# Side-chain swaps in a minibinder against endoribonuclease YbeY

The binder covered a surface of gammaproteobacterial endoribonuclease YbeY that included strands bearing acidic and hydrophobic side chains, a largely nonpolar loop and a histidine-lined site.

Target sequence: MSKVTVDLQMAFDGTGVPSKTLFEAWAEAAWQGENPTEVTIRIVDNDESRELNHQYRGKDKPTNVLSFPFEAPAGITVPLAGDLVICAPVVEQEAREQNKDAVAHWAHMVVHGMLHLQGYDHIEVNEAEVMEALEIRLLAQLGFANPYEAEETEPDS

Starting minibinder, 94 residues: RRLRDLVLEVRDPPPLRAAARYEFRAPGVVVFFVPVEGGFRLYIVSREDLERGEAEPEVFELDEEEALAEADELDELAEREGAEIVRFTARARN

In silico complex, binder last:
């Protein structure tokens, strides 16, 4: 029985977005909790990504993934992990620029975002090392290469 | 300060469940609204349950009209009993 229910919201008109089944598998793999949860995955264009990034992080530019953890009131447990907002044009552009398989880069964005929803972060060096090591392990279990090595590799083609 | 007006704010920009929620805190109960497709999910928790440390809220699915009606009732209750309304703005991570 799946532990993660994905509410997939398609707010992007283009092509190349992975199937809901893939988003479900990636979110499931990244969920470290013992109990079922829900996540919203909203796929957006550059304009909406820029707008949200500016509103919530003060940066007037699109970004690959924004994570909004659901913070229940103190003492209350709600099976709602939060929201991921993924900018399809940015993800596709990054995959091309970094010579990465597009599906692998999408998977990395979902795993990365899901870990943020669960409280992992990159603020300190030790935190970043812990989160990246977990990302590498989870992506390997899904059949994907280490995404951080691809950043140092010259293009094959 | 009207809970009704705060409920209306969640529709601009797009409704994100984590980013737009409001809490009504009264002596006996905590109530909060979470936007969902087509309306809101209302969570109700007694303070007695919170003090026990294992609070599982009652959950109701409301359309927008129902959520505004409930907000109106809670606004009236707050005027009589002095409840606190708390707005949460989520923090985004990259």
């Amino acid at each position: 029985m799946s532990k993660v229910t994905v509410d997939l919201q398609m707010a992007f008109d283009g092509t190349g977005v992975p199937s809901k089944t893939l988003f479900e598998a990636w979110a499931e793999a990244a969920w470290q909790g013992e109990n079922p949860t829900e996540v919203t995955i909203r796929i957006v264009d550059n304009d909406e990504s820029r707008e949200l990034n500016h509103q919530y992080r003060g940066k007037d530019k699109p970004t690959n993934v924004l994570s909004f953890p659901f913070e229940a009131p103190a003492g209350i447990t709600v099976p709602l992990a939060g929201d991921l907002v993924i900018c399809a044009p940015v993800v596709e552009q990054e995959a091309r620029e970094q010579n990465k398989d597009a599906v692998a880069h999408w998977a990395h964005m979902v795993v990365h975002g899901m870990l943020h929803l669960q409280g992992y972060d990159h603020i300190e060096v030790n935190e970043a090392e812990v989160m990246e090591a977990l990302e590498i392990r989870l992506l390997a279990q899904l059949g994907f290469a280490n995404p951080y090595e691809a950043e140092e590799t010259e293009p094959d083609s | 300060r009207r809970l009704r007006d705060l409920v209306l704010e969640v529709r601009d920009p797009p409704p994100l469940r984590a980013a737009a929620r409001y809490e009504f805190r009264a002596p006996g109960v905590v109530v909060f609204f979470v936007p969902v497709e087509g309306g809101f999910r209302l969570y109700i928790v007694s303070r007695e349950d919170l003090e026990r440390g294992e609070a599982e809220p009652e959950v109701f699915e409301l359309d927008e009209e129902e959520a505004l009606a409930e907000a109106d009732e809670l606004d009236e209750l707050a005027e009589r009993e002095g409840a606190e309304i708390v707005r949460f703005t989520a923090r985004a991570r990259n």

The binder's loop from Leu16 to Ala19 lay against the target's strands, its sheet faced the nonpolar loop, and its C-terminal tail reached the histidines. All structures and outcomes were computed, and none was tested by experiment. Each mutant was compared with its parent, the best design up to that point. Residues belong to the binder unless assigned to the target.

## His17 and Thr93

With histidine in place of Arg17 and threonine in place of Arg93, the predicted hold on the target was about as firm as the parent's. Salt bridges to target Glu38 and Asp121 disappeared, but both positions kept their backbone hydrogen bonds. His17 added a hydrogen bond to target Thr40, which may have compensated. Neither swap was kept.

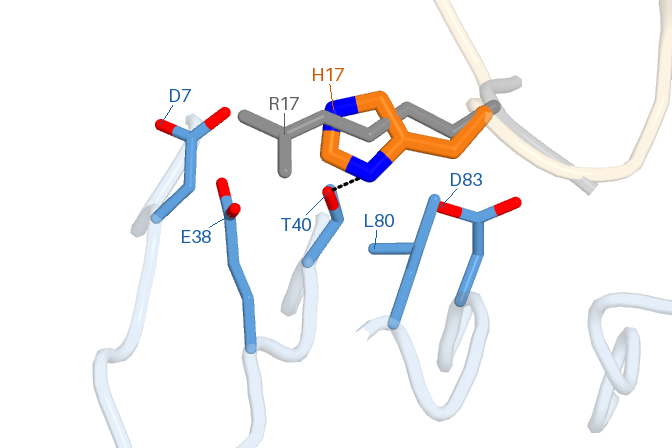
Histidine (orange) in place of Arg17 (gray), with target Asp7, Glu38, Thr40 and Asp83 in blue. Dashes in these pictures mark polar contacts in a single prediction; only those that persist from model to model count as bonds in the text.

## Thr14 and Lys93

Introducing threonine in place of Pro14 and lysine in place of Arg93 left predicted binding roughly steady. Pro14 had only grazed target Arg42, so it had little contact to lose. Lysine, also positive, preserved the salt bridge to target Asp121 and additionally touched target Pro69. The parent was retained.

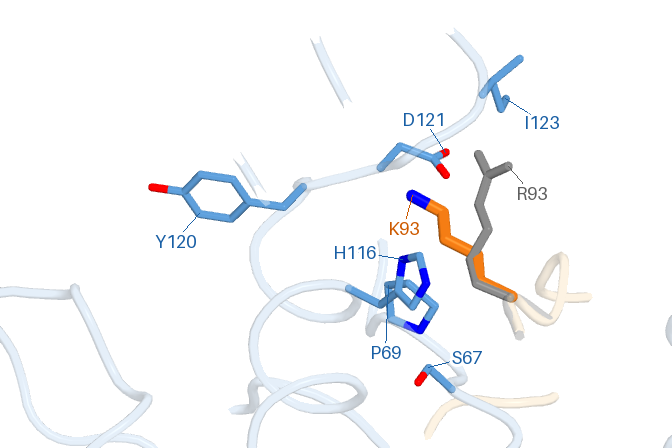
Lysine in place of Arg93, with target Ser67, Pro69, His116 and Asp121.

## Trp43 and Leu57

Modelled with tryptophan in place of Tyr43 and leucine in place of Pro57, the mutant seemed no different as a binder. The larger ring spread from target Val78 onto target Phe70, Pro79 and Leu80, while position 57 traded target Ile76 for Val78. Lost packing at Ala18, Ala19 and Phe32 may have offset the wider coverage. Both swaps were set aside.

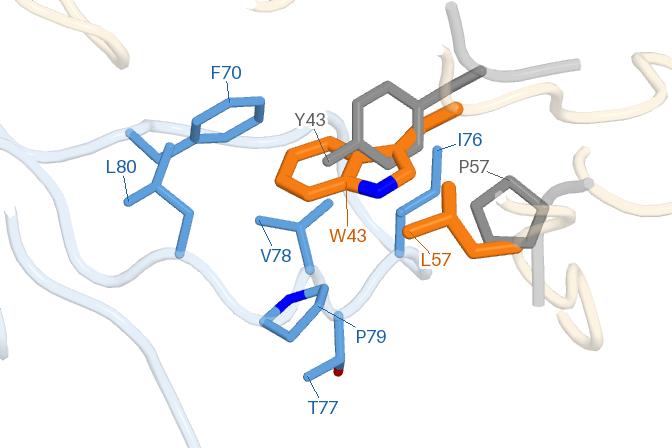
Tryptophan in place of Tyr43 and leucine in place of Pro57, with target Phe70 and Ile76 through Leu80.

## Val23 and Lys93

In the model, valine in place of Glu23 and lysine in place of Arg93 moved binding neither up nor down appreciably. Val23 rested on target Pro73 as glutamate had, and lysine again paired with target Asp121. Each seemed to reproduce its predecessor's role, and the starting design remained the parent.

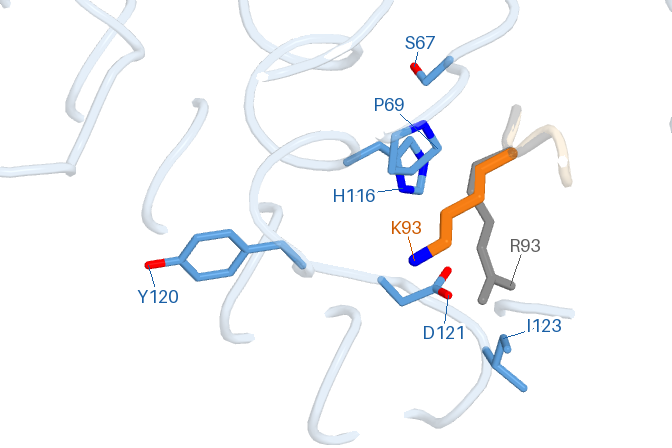
Lysine in place of Arg93, shown beside target Ser67, His116 and Asp121.

## Gly20 and Thr44

The complex bearing glycine in place of Ala20 and threonine in place of Ile44 was predicted to be tighter than the parent's. Neither strand position held a steady target contact before or after, suggesting an indirect effect. Ala19 gained a backbone hydrogen bond to target Asp83, while packing elsewhere was both gained and lost. Glycine's flexibility may have let the adjoining loop resettle, although neither swap was tested alone. Both were carried forward.

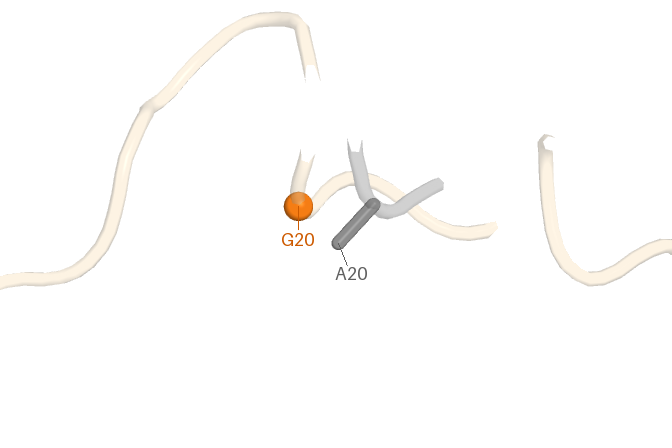
Glycine in place of Ala20, with no target residue near enough to draw.

## Phe19 and Val57

With phenylalanine in place of Ala19 and valine in place of Pro57, the modelled complex weakened. Phe19 reached target Leu52 and Tyr56 as well as Phe68, but gave up the backbone hydrogen bond to target Asp83. Val57 only brushed target Ile76, whereas proline had covered target Ile76 through Val78. Either loss could have outweighed the new aromatic packing, and the parent stood.

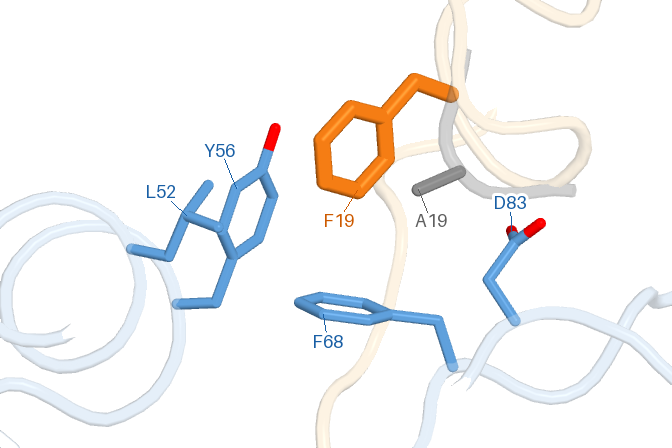
Phenylalanine in place of Ala19, with target Leu52, Tyr56, Phe68 and Asp83.

## Tyr25 and Pro82

Judged against the parent, the mutant with tyrosine in place of Arg25 and proline in place of Gly82 had a firmer predicted hold. Direct contacts did not explain this: position 25 still only skimmed target Pro73, and position 82 made no lasting contact. Proline may have stiffened its loop. Elsewhere, Pro14, Leu16 and Ala18 gained packing against target Arg42, Leu52 and Phe68, respectively, though other contacts lapsed. This mutant became the parent.

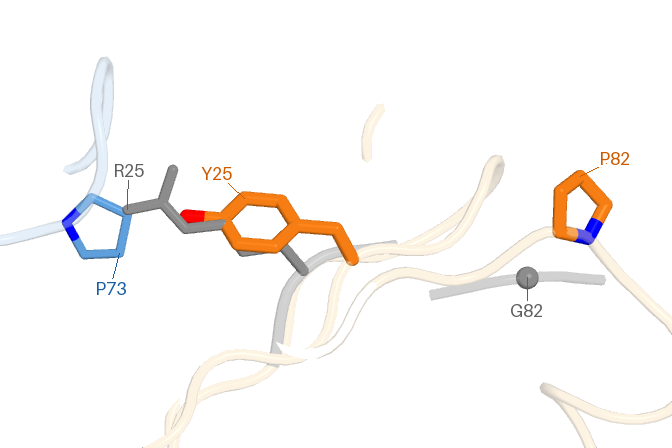
Tyrosine in place of Arg25 and proline in place of Gly82, with target Pro73.

## Glu15 and Asn17

Introducing glutamate in place of Pro15 and asparagine in place of Arg17 gave far looser predicted binding. In this parent, Arg17 formed salt bridges with both target Asp7 and Glu38. Asn17 exchanged them for a hydrogen bond to target Thr40, while Glu15 brought a negative charge near target Glu48. A more negative loop probably suited this acidic surface poorly, and the pair was dropped.

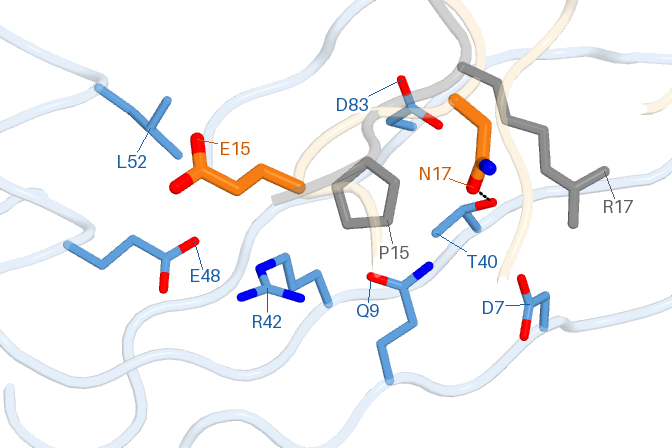
Glutamate in place of Pro15 and asparagine in place of Arg17, with target Asp7, Thr40, Arg42 and Glu48.

## Gln21 and Lys70

Modelled with glutamine in place of Arg21 and lysine in place of Glu70, the mutant seemed a much weaker binder. Gln21 leaned on target Phe70 but lacked arginine's hydrogen bond to the backbone of target Glu71, perhaps because it was shorter. The binder's helical position 70 had no steady target contact, though its charge reversal could have acted indirectly. Neither swap advanced.

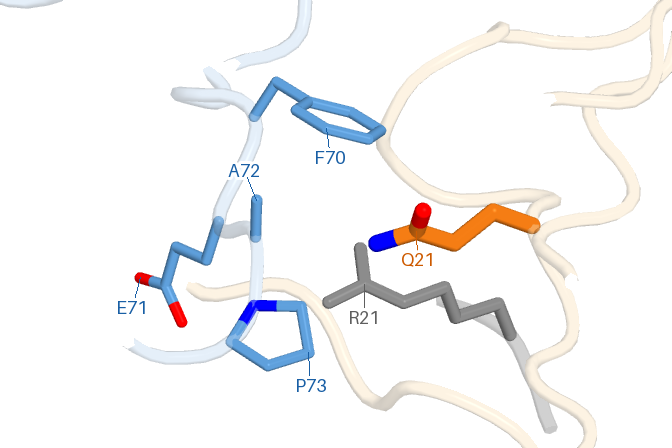
Glutamine in place of Arg21, with target Phe70 through Pro73.

## Glu41 and Gln92

After glutamate was put in place of Arg41 and glutamine in place of Ala92, computed binding moved sharply downward. Reversing the charge at position 41 removed a salt bridge to target Glu38, and Arg17 lost its bridge to target Asp7. Gln92 left target Phe68 but reached target Tyr56, Leu66 and the Ser67 backbone. The lost charge pairs were a plausible cause, and the parent was kept.

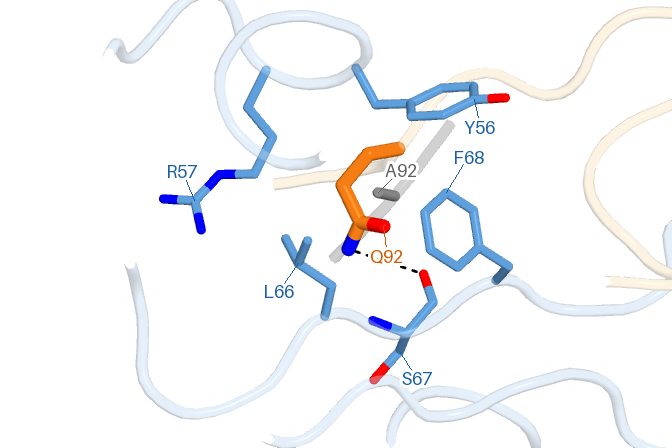
Glutamine in place of Ala92, with target Tyr56, Arg57 and Leu66 through Phe68.

## Asp16 and Val17

The complex with aspartate in place of Leu16 and valine in place of Arg17 was predicted to be far looser than the parent's. Leu16 had nestled among target Leu52, Phe68, Asp83 and Val85, a mostly hydrophobic site with an acidic edge that would be expected to reject aspartate. Both positions lost all steady contact, including Arg17's salt bridges and backbone hydrogen bond. The mutant was discarded.

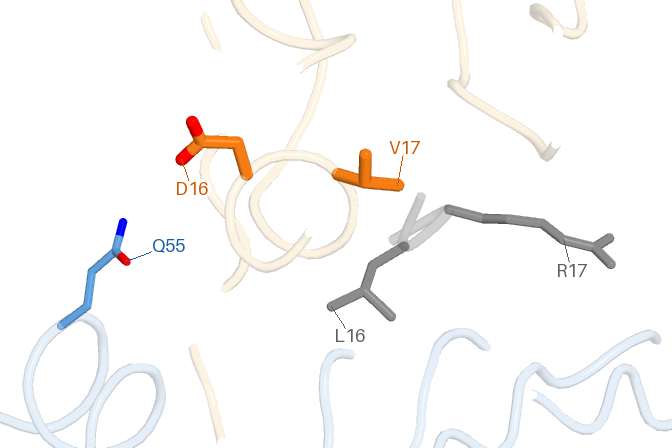
Aspartate in place of Leu16 and valine in place of Arg17, with target Gln55 and the parent overlaid on the new pose.

## Val88 and Val89

Owing to valine in place of both Phe88 and Thr89, the modelled complex weakened. These strand residues had rested against target Glu71 and Tyr56, respectively, and neither valine maintained the contact. Valine probably lacked the reach of the phenyl ring, while the loss of threonine's hydroxyl may also have mattered. The parent was unchanged.

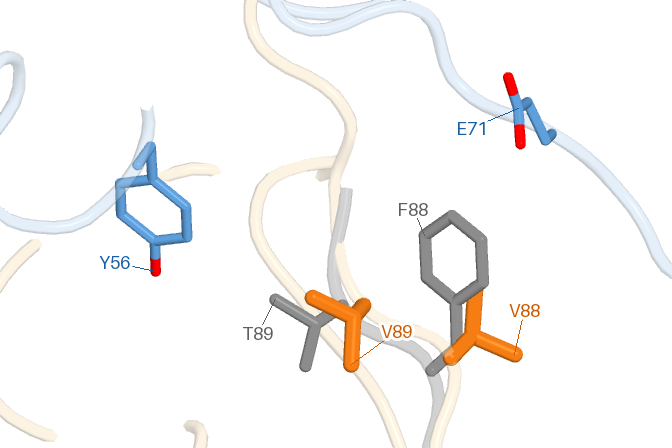
Valine in place of Phe88 and Thr89, with target Tyr56 and Glu71.

## Tyr90 and Tyr94

With tyrosine in place of both Ala90 and Asn94, the predicted hold was much looser than the parent's. Asn94 had hydrogen-bonded to target Thr63, Asn64 and Val65, and through its backbone to target His112, His116 and His122. Tyr94 kept none of this network, probably being too bulky for the site. Tyr90 packed against target Tyr56, Phe68 and Pro69 without rescuing the mutant, which was dropped.

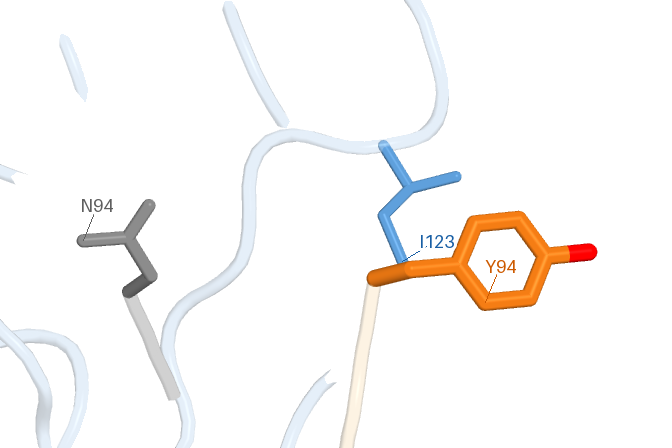
Tyrosine in place of Asn94, with target Ile123 and the parent overlaid on the new pose.

## Arg43 and Asp94

Introducing arginine in place of Tyr43 and aspartate in place of Asn94 greatly loosened predicted binding. Asp94 gained a salt bridge to target Arg57 but lost most of the terminal hydrogen bonds. Aspartate matches asparagine in size yet lacks its amide donor, which may explain the disruption. Arg43 still touched target Val78, though a charge beside that nonpolar residue may have added a cost. Neither swap was retained.

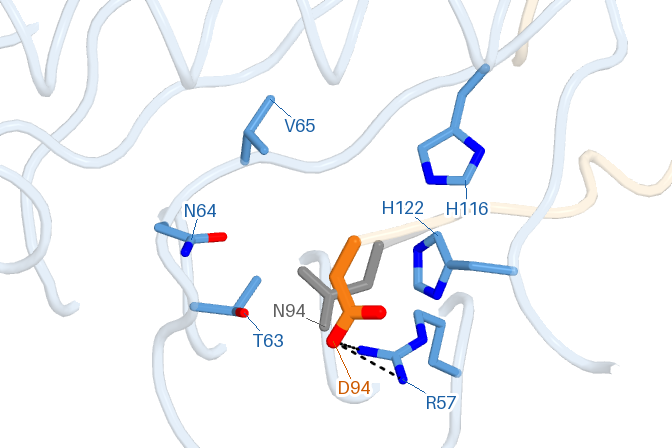
Aspartate in place of Asn94, with target Arg57, Thr63, Asn64, Val65, His116 and His122.

## Val16 and Trp92

Modelled with valine in place of Leu16 and tryptophan in place of Ala92, the mutant appeared to bind far more weakly. The shorter Val16 no longer reached target Leu52 or Val85, suggesting that length mattered as well as hydrophobicity. Trp92 added contact with target Tyr56, but its bulk may have disturbed Ala19, which came off target Phe68. The parent stood.

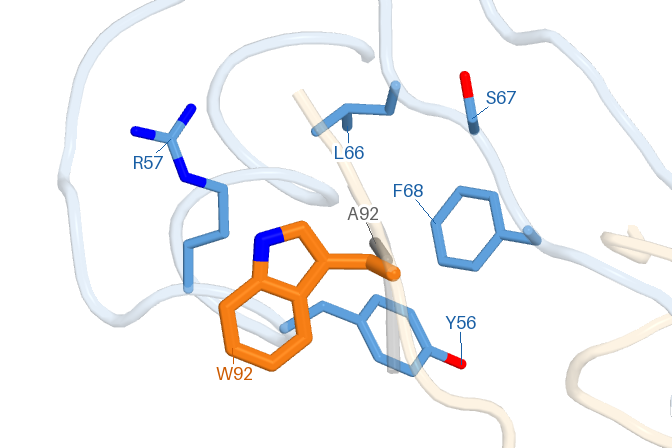
Tryptophan in place of Ala92, with target Tyr56, Arg57 and Phe68.

## Lys21 and Ala32

In the model, lysine in place of Arg21 and alanine in place of Phe32 sent binding steeply downward. Lysine preserved the hydrogen bond to the backbone of target Glu71, whereas alanine lost all of the ring's packing against target Pro73, Ile76 and Val78. The missing ring was the likelier cause, although the pairing left that unproven. Both swaps were rejected.

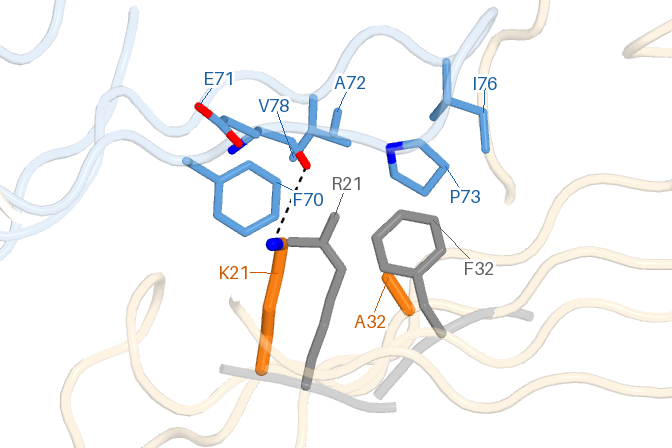
Lysine in place of Arg21 and alanine in place of Phe32, with target Glu71, Pro73, Ile76 and Val78.

## Tyr19 and Leu32

The complex carrying tyrosine in place of Ala19 and leucine in place of Phe32 was predicted to be looser than the parent's. Tyr19 found no partners beyond target Tyr56 and Phe68, which alanine already touched. Leu32 met target Phe70 and Pro73 but missed target Ile76 and Val78, so it seemed only a partial substitute for the ring. The parent was kept.

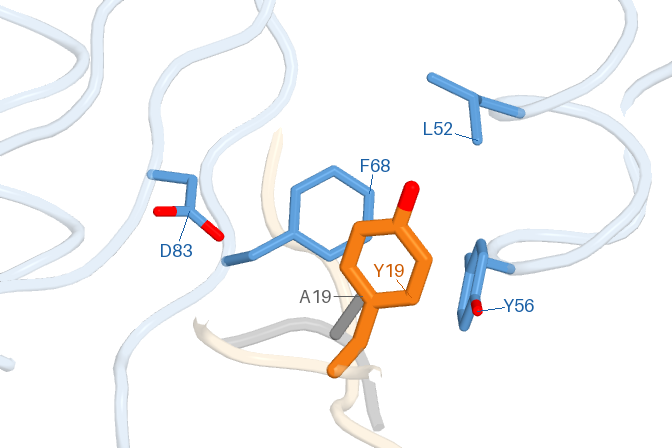
Tyrosine in place of Ala19, with target Leu52, Tyr56, Phe68 and Asp83.

## Ile17 and Val56

With isoleucine in place of Arg17 and valine in place of Glu56, the modelled complex weakened greatly. Ile17 kept the backbone hydrogen bond to target Asp83 and lay against target Leu80 and Gly82, but could form no salt bridges. Glu56 had made only glancing contact with target Thr77, so the loss of polar side-chain contacts at position 17 was the more plausible cause. Neither swap was adopted.

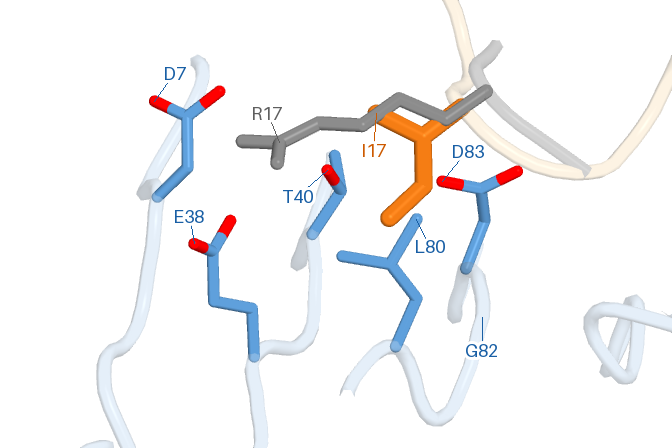
Isoleucine in place of Arg17, with target Asp7, Glu38, Leu80, Gly82 and Asp83.

## The resulting design and the target's preferences

The best design carried glycine in place of Ala20, tyrosine in place of Arg25, threonine in place of Ile44 and proline in place of Gly82. Its modelled interface was confident, and its predicted binding was far better than that of the starting design.

Final sequence: RRLRDLVLEVRDPPPLRAAGRYEFYAPGVVVFFVPVEGGFRLYTVSREDLERGEAEPEVFELDEEEALAEADELDELAEREPAEIVRFTARARN

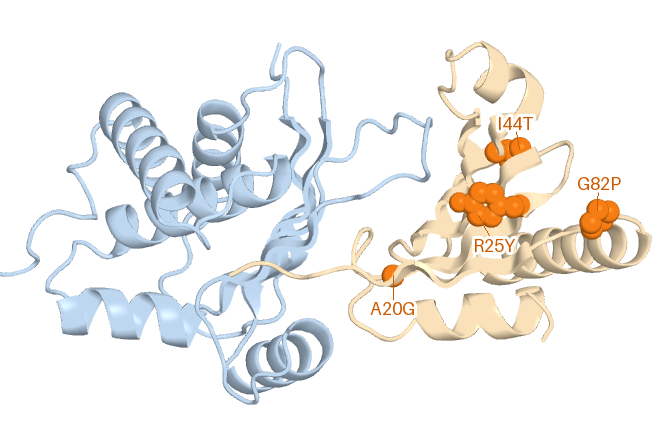
The final complex, with the target pale blue, the binder pale orange and side chains that differ from the start as orange spheres.

None of the retained swaps made substantial target contact, so they probably worked by adjusting how existing contacts were presented. Because swaps came in pairs, preferences at single positions remained inferences.

The predictions favored leucine at position 16, against target Leu52, Phe68 and Val85, and arginines at 17 and 41, facing the acidic patch around target Glu38. Histidine at 17 was tolerated in the starting design, but mutants with asparagine, valine or isoleucine there fared far worse than their later parent. Along the target's nonpolar loop, the predictions favored phenylalanine at 32 and a long hydrogen-bond donor at 21. Phe88 and Thr89 appeared to add useful packing, and Asn94 supplied a compact, neutral amide at the histidine-lined site. Position 93 accepted lysine or threonine, both of which preserved its backbone bond to target Ser67.

The predictions disfavored designs with acidic residues at 15, 16 or 41, smaller side chains at 16, 32 or 88, added bulk at 19 or 92, or tyrosine or aspartate at 94. Overall, they favored preserving the existing hydrophobic fit, charge pairs and terminal hydrogen bonds while varying the scaffold around them.